The target is a bacterial DNA gyrase inhibitor: MRPQTVAVIEFKETRLAIMEHRGDPLMLDESIRRFIEWRRKNHLSPSVSATFNILYGDPRETPPENFRIDICAAVTQEMSDPEYGIVTGIIPSGRCAVLRHLGTDESLGESIQQLCTEWLPLSGEQRREFPVFLQRVHFSPEAGETESVTDIYLPIA

The starting binder is a 63-residue minibinder: DDEEDRERAWRKIWALMFILLGIRQAMWDDDDDDDGRRSRRYRRILREFRRALRNYQRRFRRQ

Folding the sequences together gives this model.
Amino acid sequence: MRPQTVAVIEFKETRLAIMEHRGDPLMLDESIRRFIEWRRKNHLSPSVSATFNILYGDPRETPPENFRIDICAAVTQEMSDPEYGIVTGIIPSGRCAVLRHLGTDESLGESIQQLCTEWLPLSGEQRREFPVFLQRVHFSPEAGETESVTDIYLPIA
Amino acid sequence: DDEEDRERAWRKIWALMFILLGIRQAMWDDDDDDDGRRSRRYRRILREFRRALRNYQRRFRRQ
């Protein structure tokens, strides 16, 4: 089912443990692996620690060598860990436009584009400096299933 | 023509990246994948991602 409405909500400030992945996208797998290993070590399962990804740059305009993504988990305290490259940060409070993406991650980029380049210009809203971020709300236990839920957040003024 | 091809190639790279992020984060404590189906899918997508990215760099990289 395609027709999803964009909602504007007040996002509550959220503290994060962050693995910053910068540069070579070919090494993304290693960053993800190390982050999951760190989460397991710290008992931060997805059921008790929300999963976020912070996206730097527009997929259509950001060349691979400028690639950056922050791999994040919600935490309730400072949890920096230099051995794993984990820093602590926040998603600031504020208004966000939210689009719920239902289905496979293959089309996730299209939903992000819809929110940022189609909805935003017609909305009368103005984008804030903080990047687009995702919350991975639910993953289907079946590989490749279309029932996954990802919320796309666009911070607005 | 070449710019349109560049955009299509780059969109594919981002789609594969999102799939990798999704699958890996979903593989937290899941022993339910008895025959390794999720792991095999992840490795296949990873190979495809690497190929797409290297092809992009070879064809469209501006140096």
């Amino acid at each position: 089912m395609r027709p999803q409405t964009v909602a504007v909500i007040e996002f509550k400030e959220t503290r994060l443990a962050i693995m910053e992945h910068r540069g070579d996208p070919l090494m993304l797998d290693e960053s993800i692996r190390r982050f999951i290993e760190w989460r397991r070590k710290n008992h931060l399962s997805p059921s008790v620690s929300a999963t976020f990804n912070i996206l730097y740059g527009d997929p259509r305009e950001t060349p691979p060598e400028n690639f950056r993504i922050d791999i994040c988990a919600a935490v309730t305290q400072e949890m920096s860990d230099p051995e794993y490259g984990i820093v602590t940060g926040i998603i600031p409070s504020g208004r966000c436009a939210v689009l719920r993406h239902l289905g496979t991650d293959e089309s996730l980029g299209e939903s992000i584009q819809q929110l940022c380049t189609e909805w935003l210009p017609l909305s009368g809203e103005q984008r804030r400096e903080f990047p687009v971020f995702l919350q991975r709300v639910h993953f289907s236990p079946e590989a490749g299933e279309t029932e996954s839920v990802t919320d796309i957040y666009l911070p607005i003024a | 023509d070449d710019e349109e091809d560049r955009e299509r190639a780059w969109r594919k790279i981002w789609a594969l990246m999102f799939i990798l992020l999704g699958i890996r984060q979903a593989m937290w404590d899941d022993d339910d994948d008895d025959d390794g189906r999720r792991s095999r899918r992840y490795r296949r997508i990873l190979r495809e991602f690497r190929r797409a990215l290297r092809n992009y760099q070879r064809r469209f990289r501006r140096q």

The binder has two helices. The first lies across the target's strand residues T51, L55 and L134 and helical residues such as I32 and L108, reaching P59 and F67 at one end and R39 through P46 at the other. The second meets the target's P25, L26, D29 and P64. Every structure here, and every gain, loss or tie, is computed rather than measured. Each design makes replacements in the baseline, the best binder so far.

The bottom line on F18L with Q25N is improved predicted binding. Both sit in the first helix. The smaller L18 keeps the target's L55 and L108, gives up G109, I112 and L134, and forms a backbone hydrogen bond to R136. N25 adds a hydrogen bond to target T51, while binder L21 gains I69 and I71. Shorter side chains may let the helix settle closer, though neither replacement can be credited alone. This becomes the baseline.

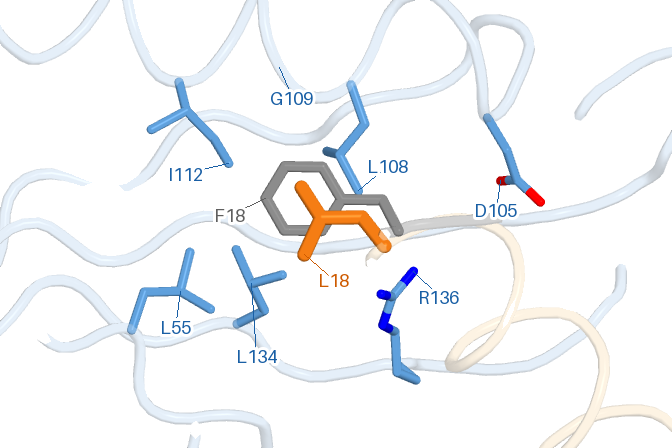
F18L near target L55, L108 and R136, with the old side chain gray, the new one orange and target residues blue. Each close-up shows one of several predicted models, with close polar atoms joined by dashes; the text follows the consensus of the predictions, so the two can differ.

For W28Y, the models show no change from the baseline. At the end of the first helix, tyrosine keeps the target's R39, R40 and L44 through P46, loses I36, and swaps a hydrogen bond with R40 for one with the backbone of S45. The trade looks even, and W28 stays.

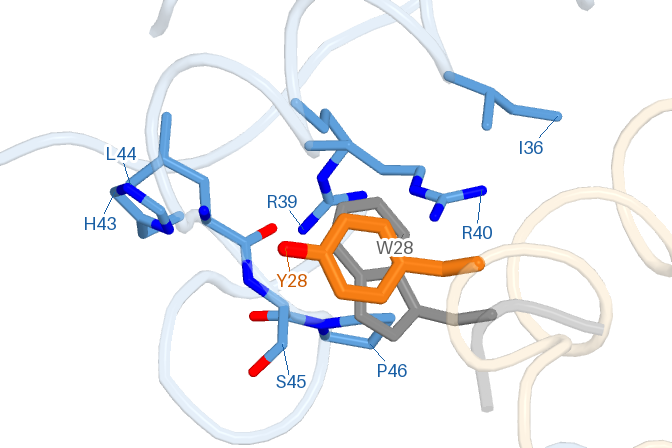
W28Y among target I36, R39, R40, S45 and P46.

Under W14M, W28R and R50I, predicted binding is essentially unaffected. M14 keeps the target's P59 and F67 but loses I69, R28 retains only P46, and I50 still rests on L26. The lost contacts don't explain the tie, and the baseline stands.

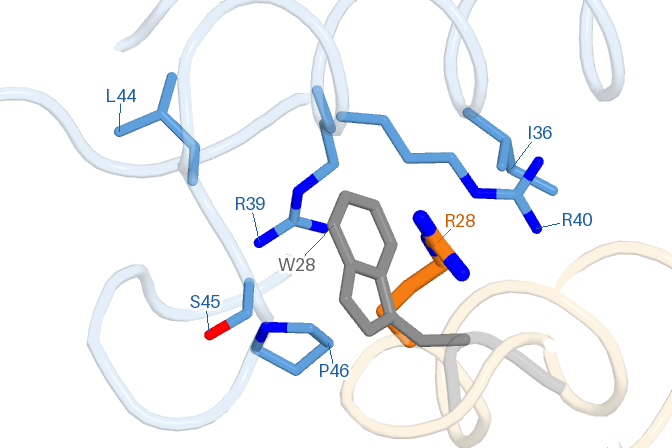
W28R beside target I36, R39, R40 and P46.

The verdict on W14E with Y56N is much poorer predicted binding. E14 keeps only F67 of the target's P59, F67 and I69, and N56, in the second helix, hardly reaches P64. Putting a charge and a small amide against these nonpolar surfaces is a plausible cause, so both aromatics stay.

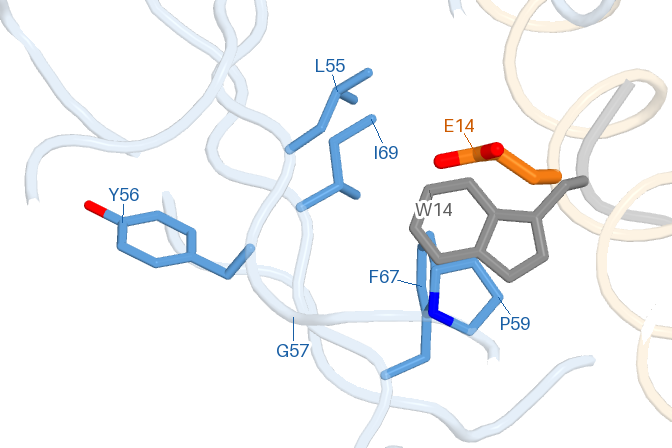
W14E near target P59, F67 and I69.

Next, A26L, Y42T and L46Y give a large predicted regression. In the baseline, A26 touches the target's F139, while Y42 and L46 lie against its D29. The model cannot place the new binder with confidence, so there are no reliable contacts to compare and no single replacement to blame. All three are dropped.

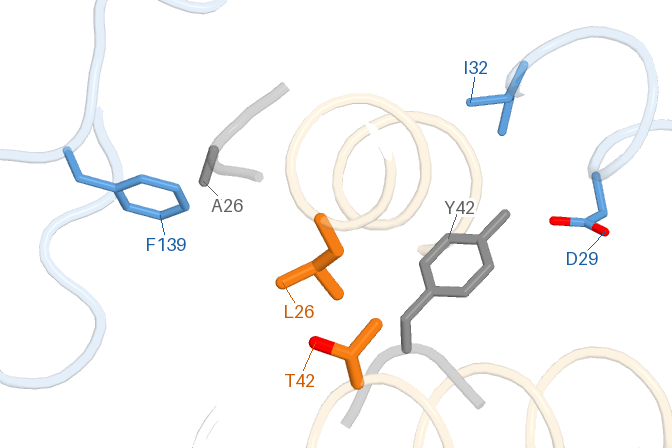
A26L and Y42T laid onto the earlier design's pose, with target D29, I32 and F139.

Under R24A, binding is predicted to be better. Arginine packed against the target's helical I32 and I36, which alanine only grazes. Elsewhere, binder L21 gains N53, N25 gains R136 and Y42 gains I32. Removing a long, charged side chain from a nonpolar patch may let its neighbors fit better. A24 joins the baseline.

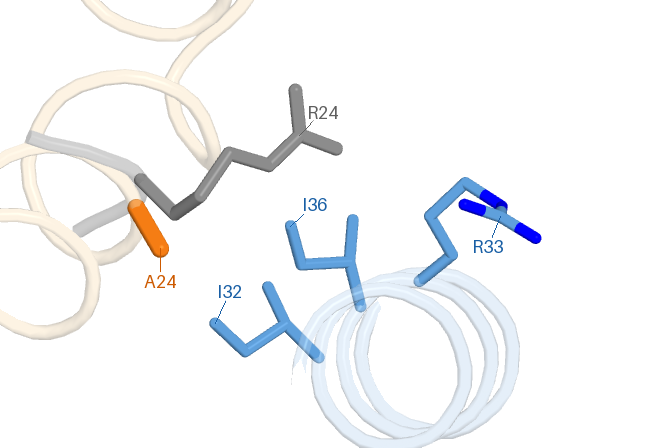
R24A facing target I32, R33 and I36.

I19T comes out with predicted binding unaffected. Isoleucine touched the target's acidic D105 and E106, and the smaller, polar threonine touches only D105. The E106 contact seems dispensable, but the baseline keeps I19.

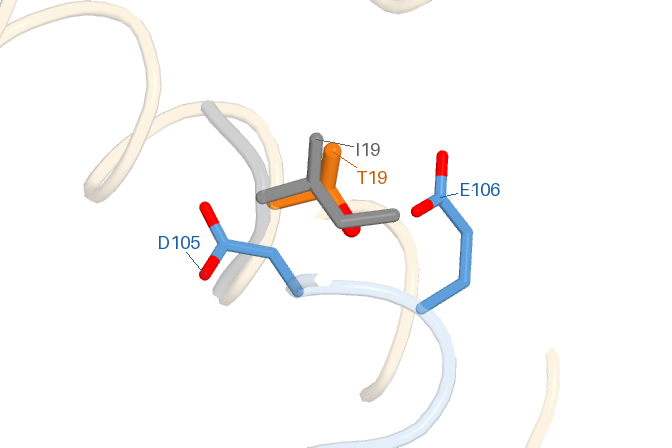
I19T beside target D105 and E106.

With W14T and R41N, the models again show no real change from the baseline. T14 loses the target's T62, including a hydrogen bond to its backbone, but holds P59 and F67. Binder position 41 makes no lasting contact either way. A large ring at 14 appears optional, though neither replacement is adopted.

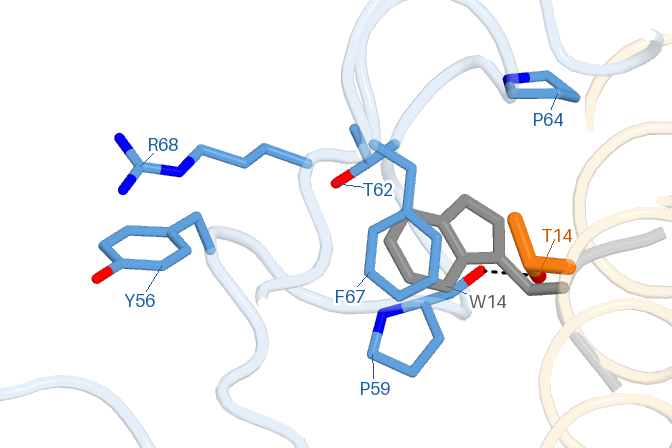
W14T near target P59, T62 and F67.

Under I19F and Y56M, predicted binding is worse. F19 trades the target's E106 for F139 while staying against D105, and M56 touches P64 as tyrosine did. A bulky ring may suit the acidic edge poorly, or methionine may cover proline less well, but the contacts don't settle it. The baseline holds.

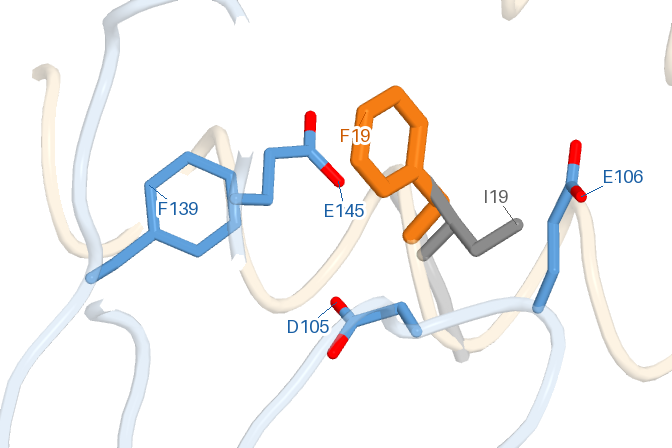
I19F near target D105, E106 and F139.

The bottom line on Y42K with R50K is poorer predicted binding. Y42 hydrogen-bonded to the target's D29 and packed against D29 and I32. Lysine forms a salt bridge with D29, but loses the packing and brings its positive charge near target R33, which may cancel the benefit. K50 keeps arginine's contact with L26. Neither is kept.

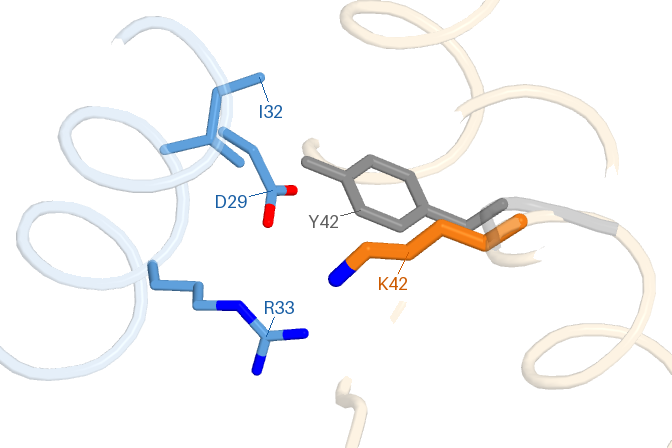
Y42K among target D29, I32 and R33.

L20M with R41S is predicted to match the baseline. L20, in the first helix, only brushes the target's L28 and I32, while flexible methionine packs against both and against D29. S41, like arginine, has no steady partner. The added contact brings no evident gain, and the baseline is unchanged.

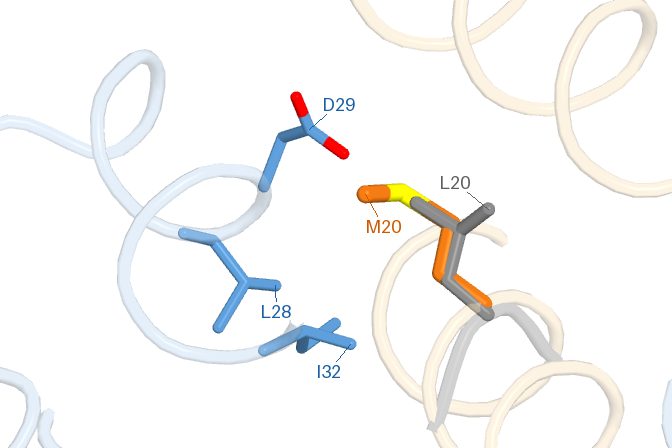
L20M beside target L28, D29 and I32.

Under D34F and Y42I, modelled binding is worse. Binder position 34, in the connecting loop, has no lasting target contact before or after. I42 loses tyrosine's hydrogen bond to target D29 and its packing on D29 and I32. That loss is the likelier cause, although the loop replacement could contribute. Both are discarded.

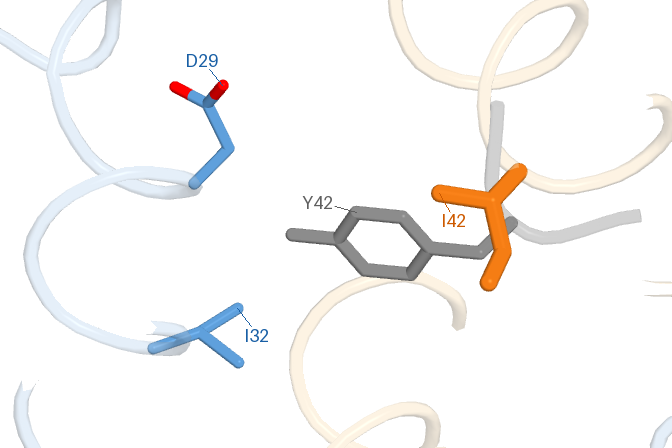
Y42I near target D29 and I32.

The result for M17L, G22D and N25F is much poorer predicted binding. L17 keeps the target's L28 and F67 but loses P64. D22 hydrogen-bonds to target S148, yet puts a negative charge near D105, where glycine had no side chain. F25 reaches F35, R39, I71 and F139 but forfeits the hydrogen bond to T51. Repulsion and lost polar pairing could both outweigh the new packing, and none of the three is kept.

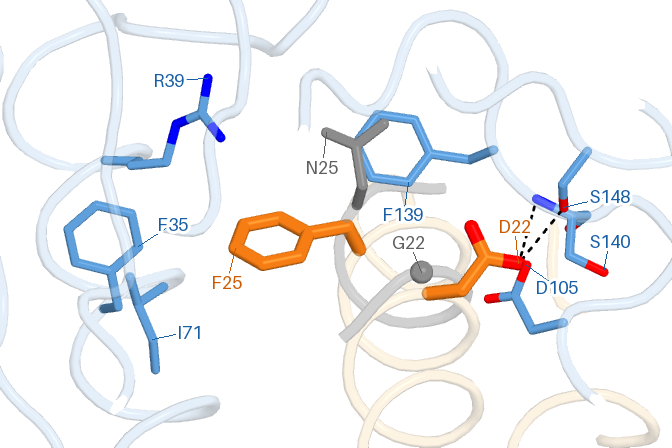
N25F and G22D with target F35, R39, I71, D105, F139 and S148.

L20Y with R50V brings a large predicted regression from the baseline. Y20 goes from leucine's light touch to packing on the target's L28, D29 and I32, with a hydrogen bond to D29. V50 still meets L26. However, binder L21 loses N53 and N25 loses R136, so the rigid ring may be nudging the first helix out of place. The baseline remains.

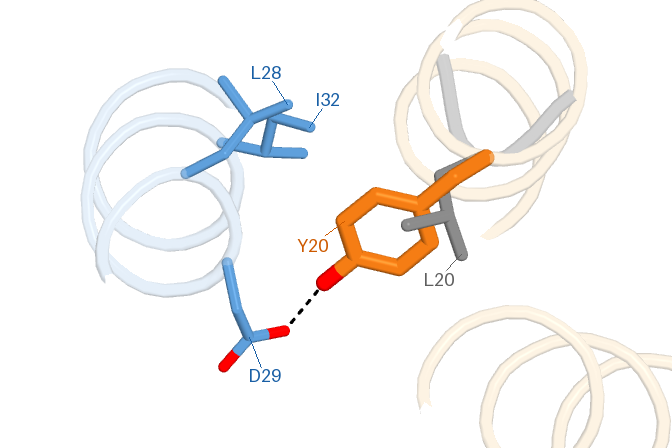
L20Y against target L28, D29 and I32.

Under W10E and W28Y, predicted binding is better. W10 covered the target's E61 through P64, while E10 touches only P64. At the helix's other end, Y28 loses I36 but adds R40, L44 and S45 to R39 and P46, with a backbone hydrogen bond to R40. W28Y was neutral on an earlier baseline, so the gain may come from W10E, the pairing or the changed background. Both are carried forward.

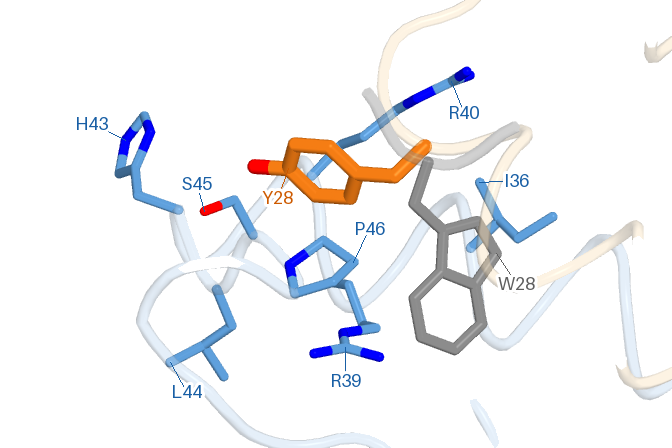
W28Y with target I36, R39, R40, L44, S45 and P46.

The bottom line on L20Y with R61Y is much poorer predicted binding. Y20 again adds packing on the target's L28, D29 and I32 and a hydrogen bond to D29. Near the binder's tail, Y61 gives up arginine's salt bridge with target E65. That may hurt, but two steep drops sharing Y20 also cast suspicion on the ring. Neither is retained.

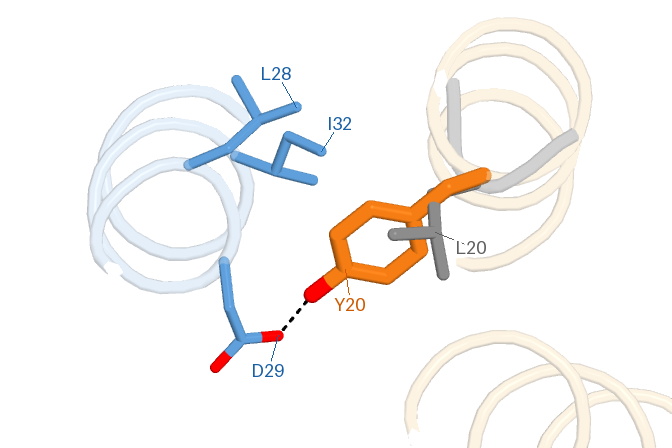
L20Y alongside target L28, D29 and I32.

Together, I19T, R38A and L53Y give a predicted improvement on the baseline. T19 again keeps only the target's D105, and A38 skims P141 where arginine had no steady contact. Y53 extends leucine's packing on P25 and L26 to P64, and aromatic rings generally sit well against proline. Since I19T was neutral earlier, the other two are likelier contributors. All three enter the baseline.

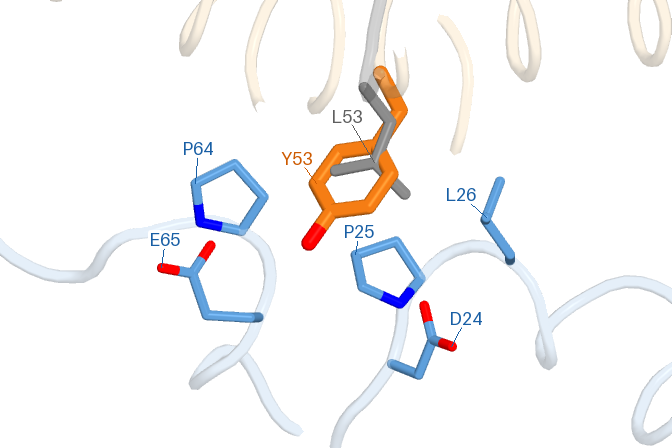
L53Y near target P25, L26 and P64.

Under A26R and R50K, binding is predicted to be better. R26 leaves alanine's contact with the target's F139 and only grazes T146. K50 keeps L26 but loses a salt bridge with target D29. Meanwhile, binder Y28 trades R40 for F35 and I36, and the binder's own D29 gains a hydrogen bond to S45. The replaced residues' contacts don't explain the gain. Both are kept.

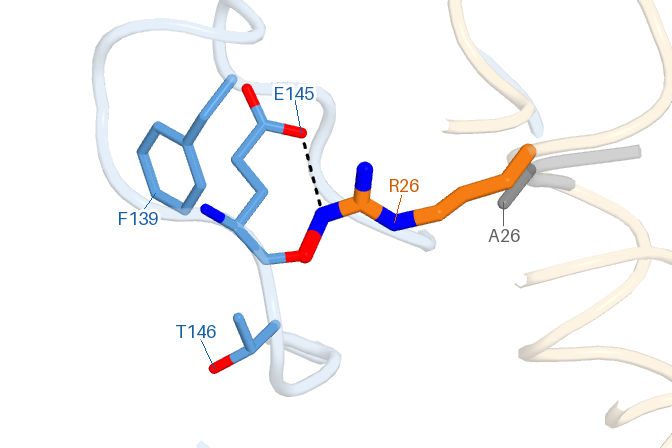
A26R near target F139, E145 and T146.

That design is the best overall, with a confidently modelled interface and far better predicted binding than the start. It carries W10E, F18L, I19T, R24A, Q25N, A26R, W28Y, R38A, R50K and L53Y: DDEEDRERAERKIWALMLTLLGIANRMYDDDDDDDGRASRRYRRILREFKRAYRNYQRRFRRQ

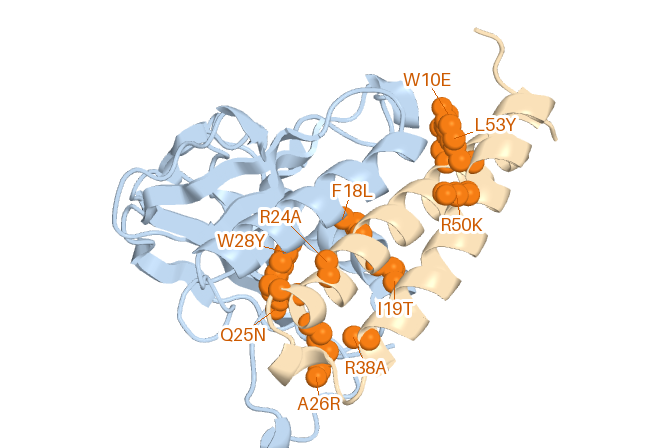
The final complex, with the target pale blue, the binder pale orange and side chains that differ from the start as orange spheres.

The predictions favor a first helix with moderate nonpolar side chains at its center: L18 against the target's L55 and L108, and L21 against I32, I69 and I71. Nearby, they favor a small residue at 24 and an asparagine at 25 that hydrogen-bonds to target T51. Binder position 14 covers P59 and F67 and tolerates smaller uncharged residues, while tyrosine or tryptophan suits 28, by R39 and P46. Position 10 does not need its tryptophan.

On the second helix, the models favor tyrosines: Y42 pairing with the target's D29 and I32, Y53 on P25 and L26, and Y56 on P64. Beyond them, binder R61 pairs with target E65.

The choices to avoid are tyrosine at 20, acids at 14 or 22, phenylalanine at 19 or 25, and giving up Y42, Y56 or R61. Each warning comes from designs with several replacements, so the repeated patterns at 20, 42 and 56 deserve the most weight. Against this target, the predictions favor side chains matched in size and charge to their surroundings over those that simply touch more.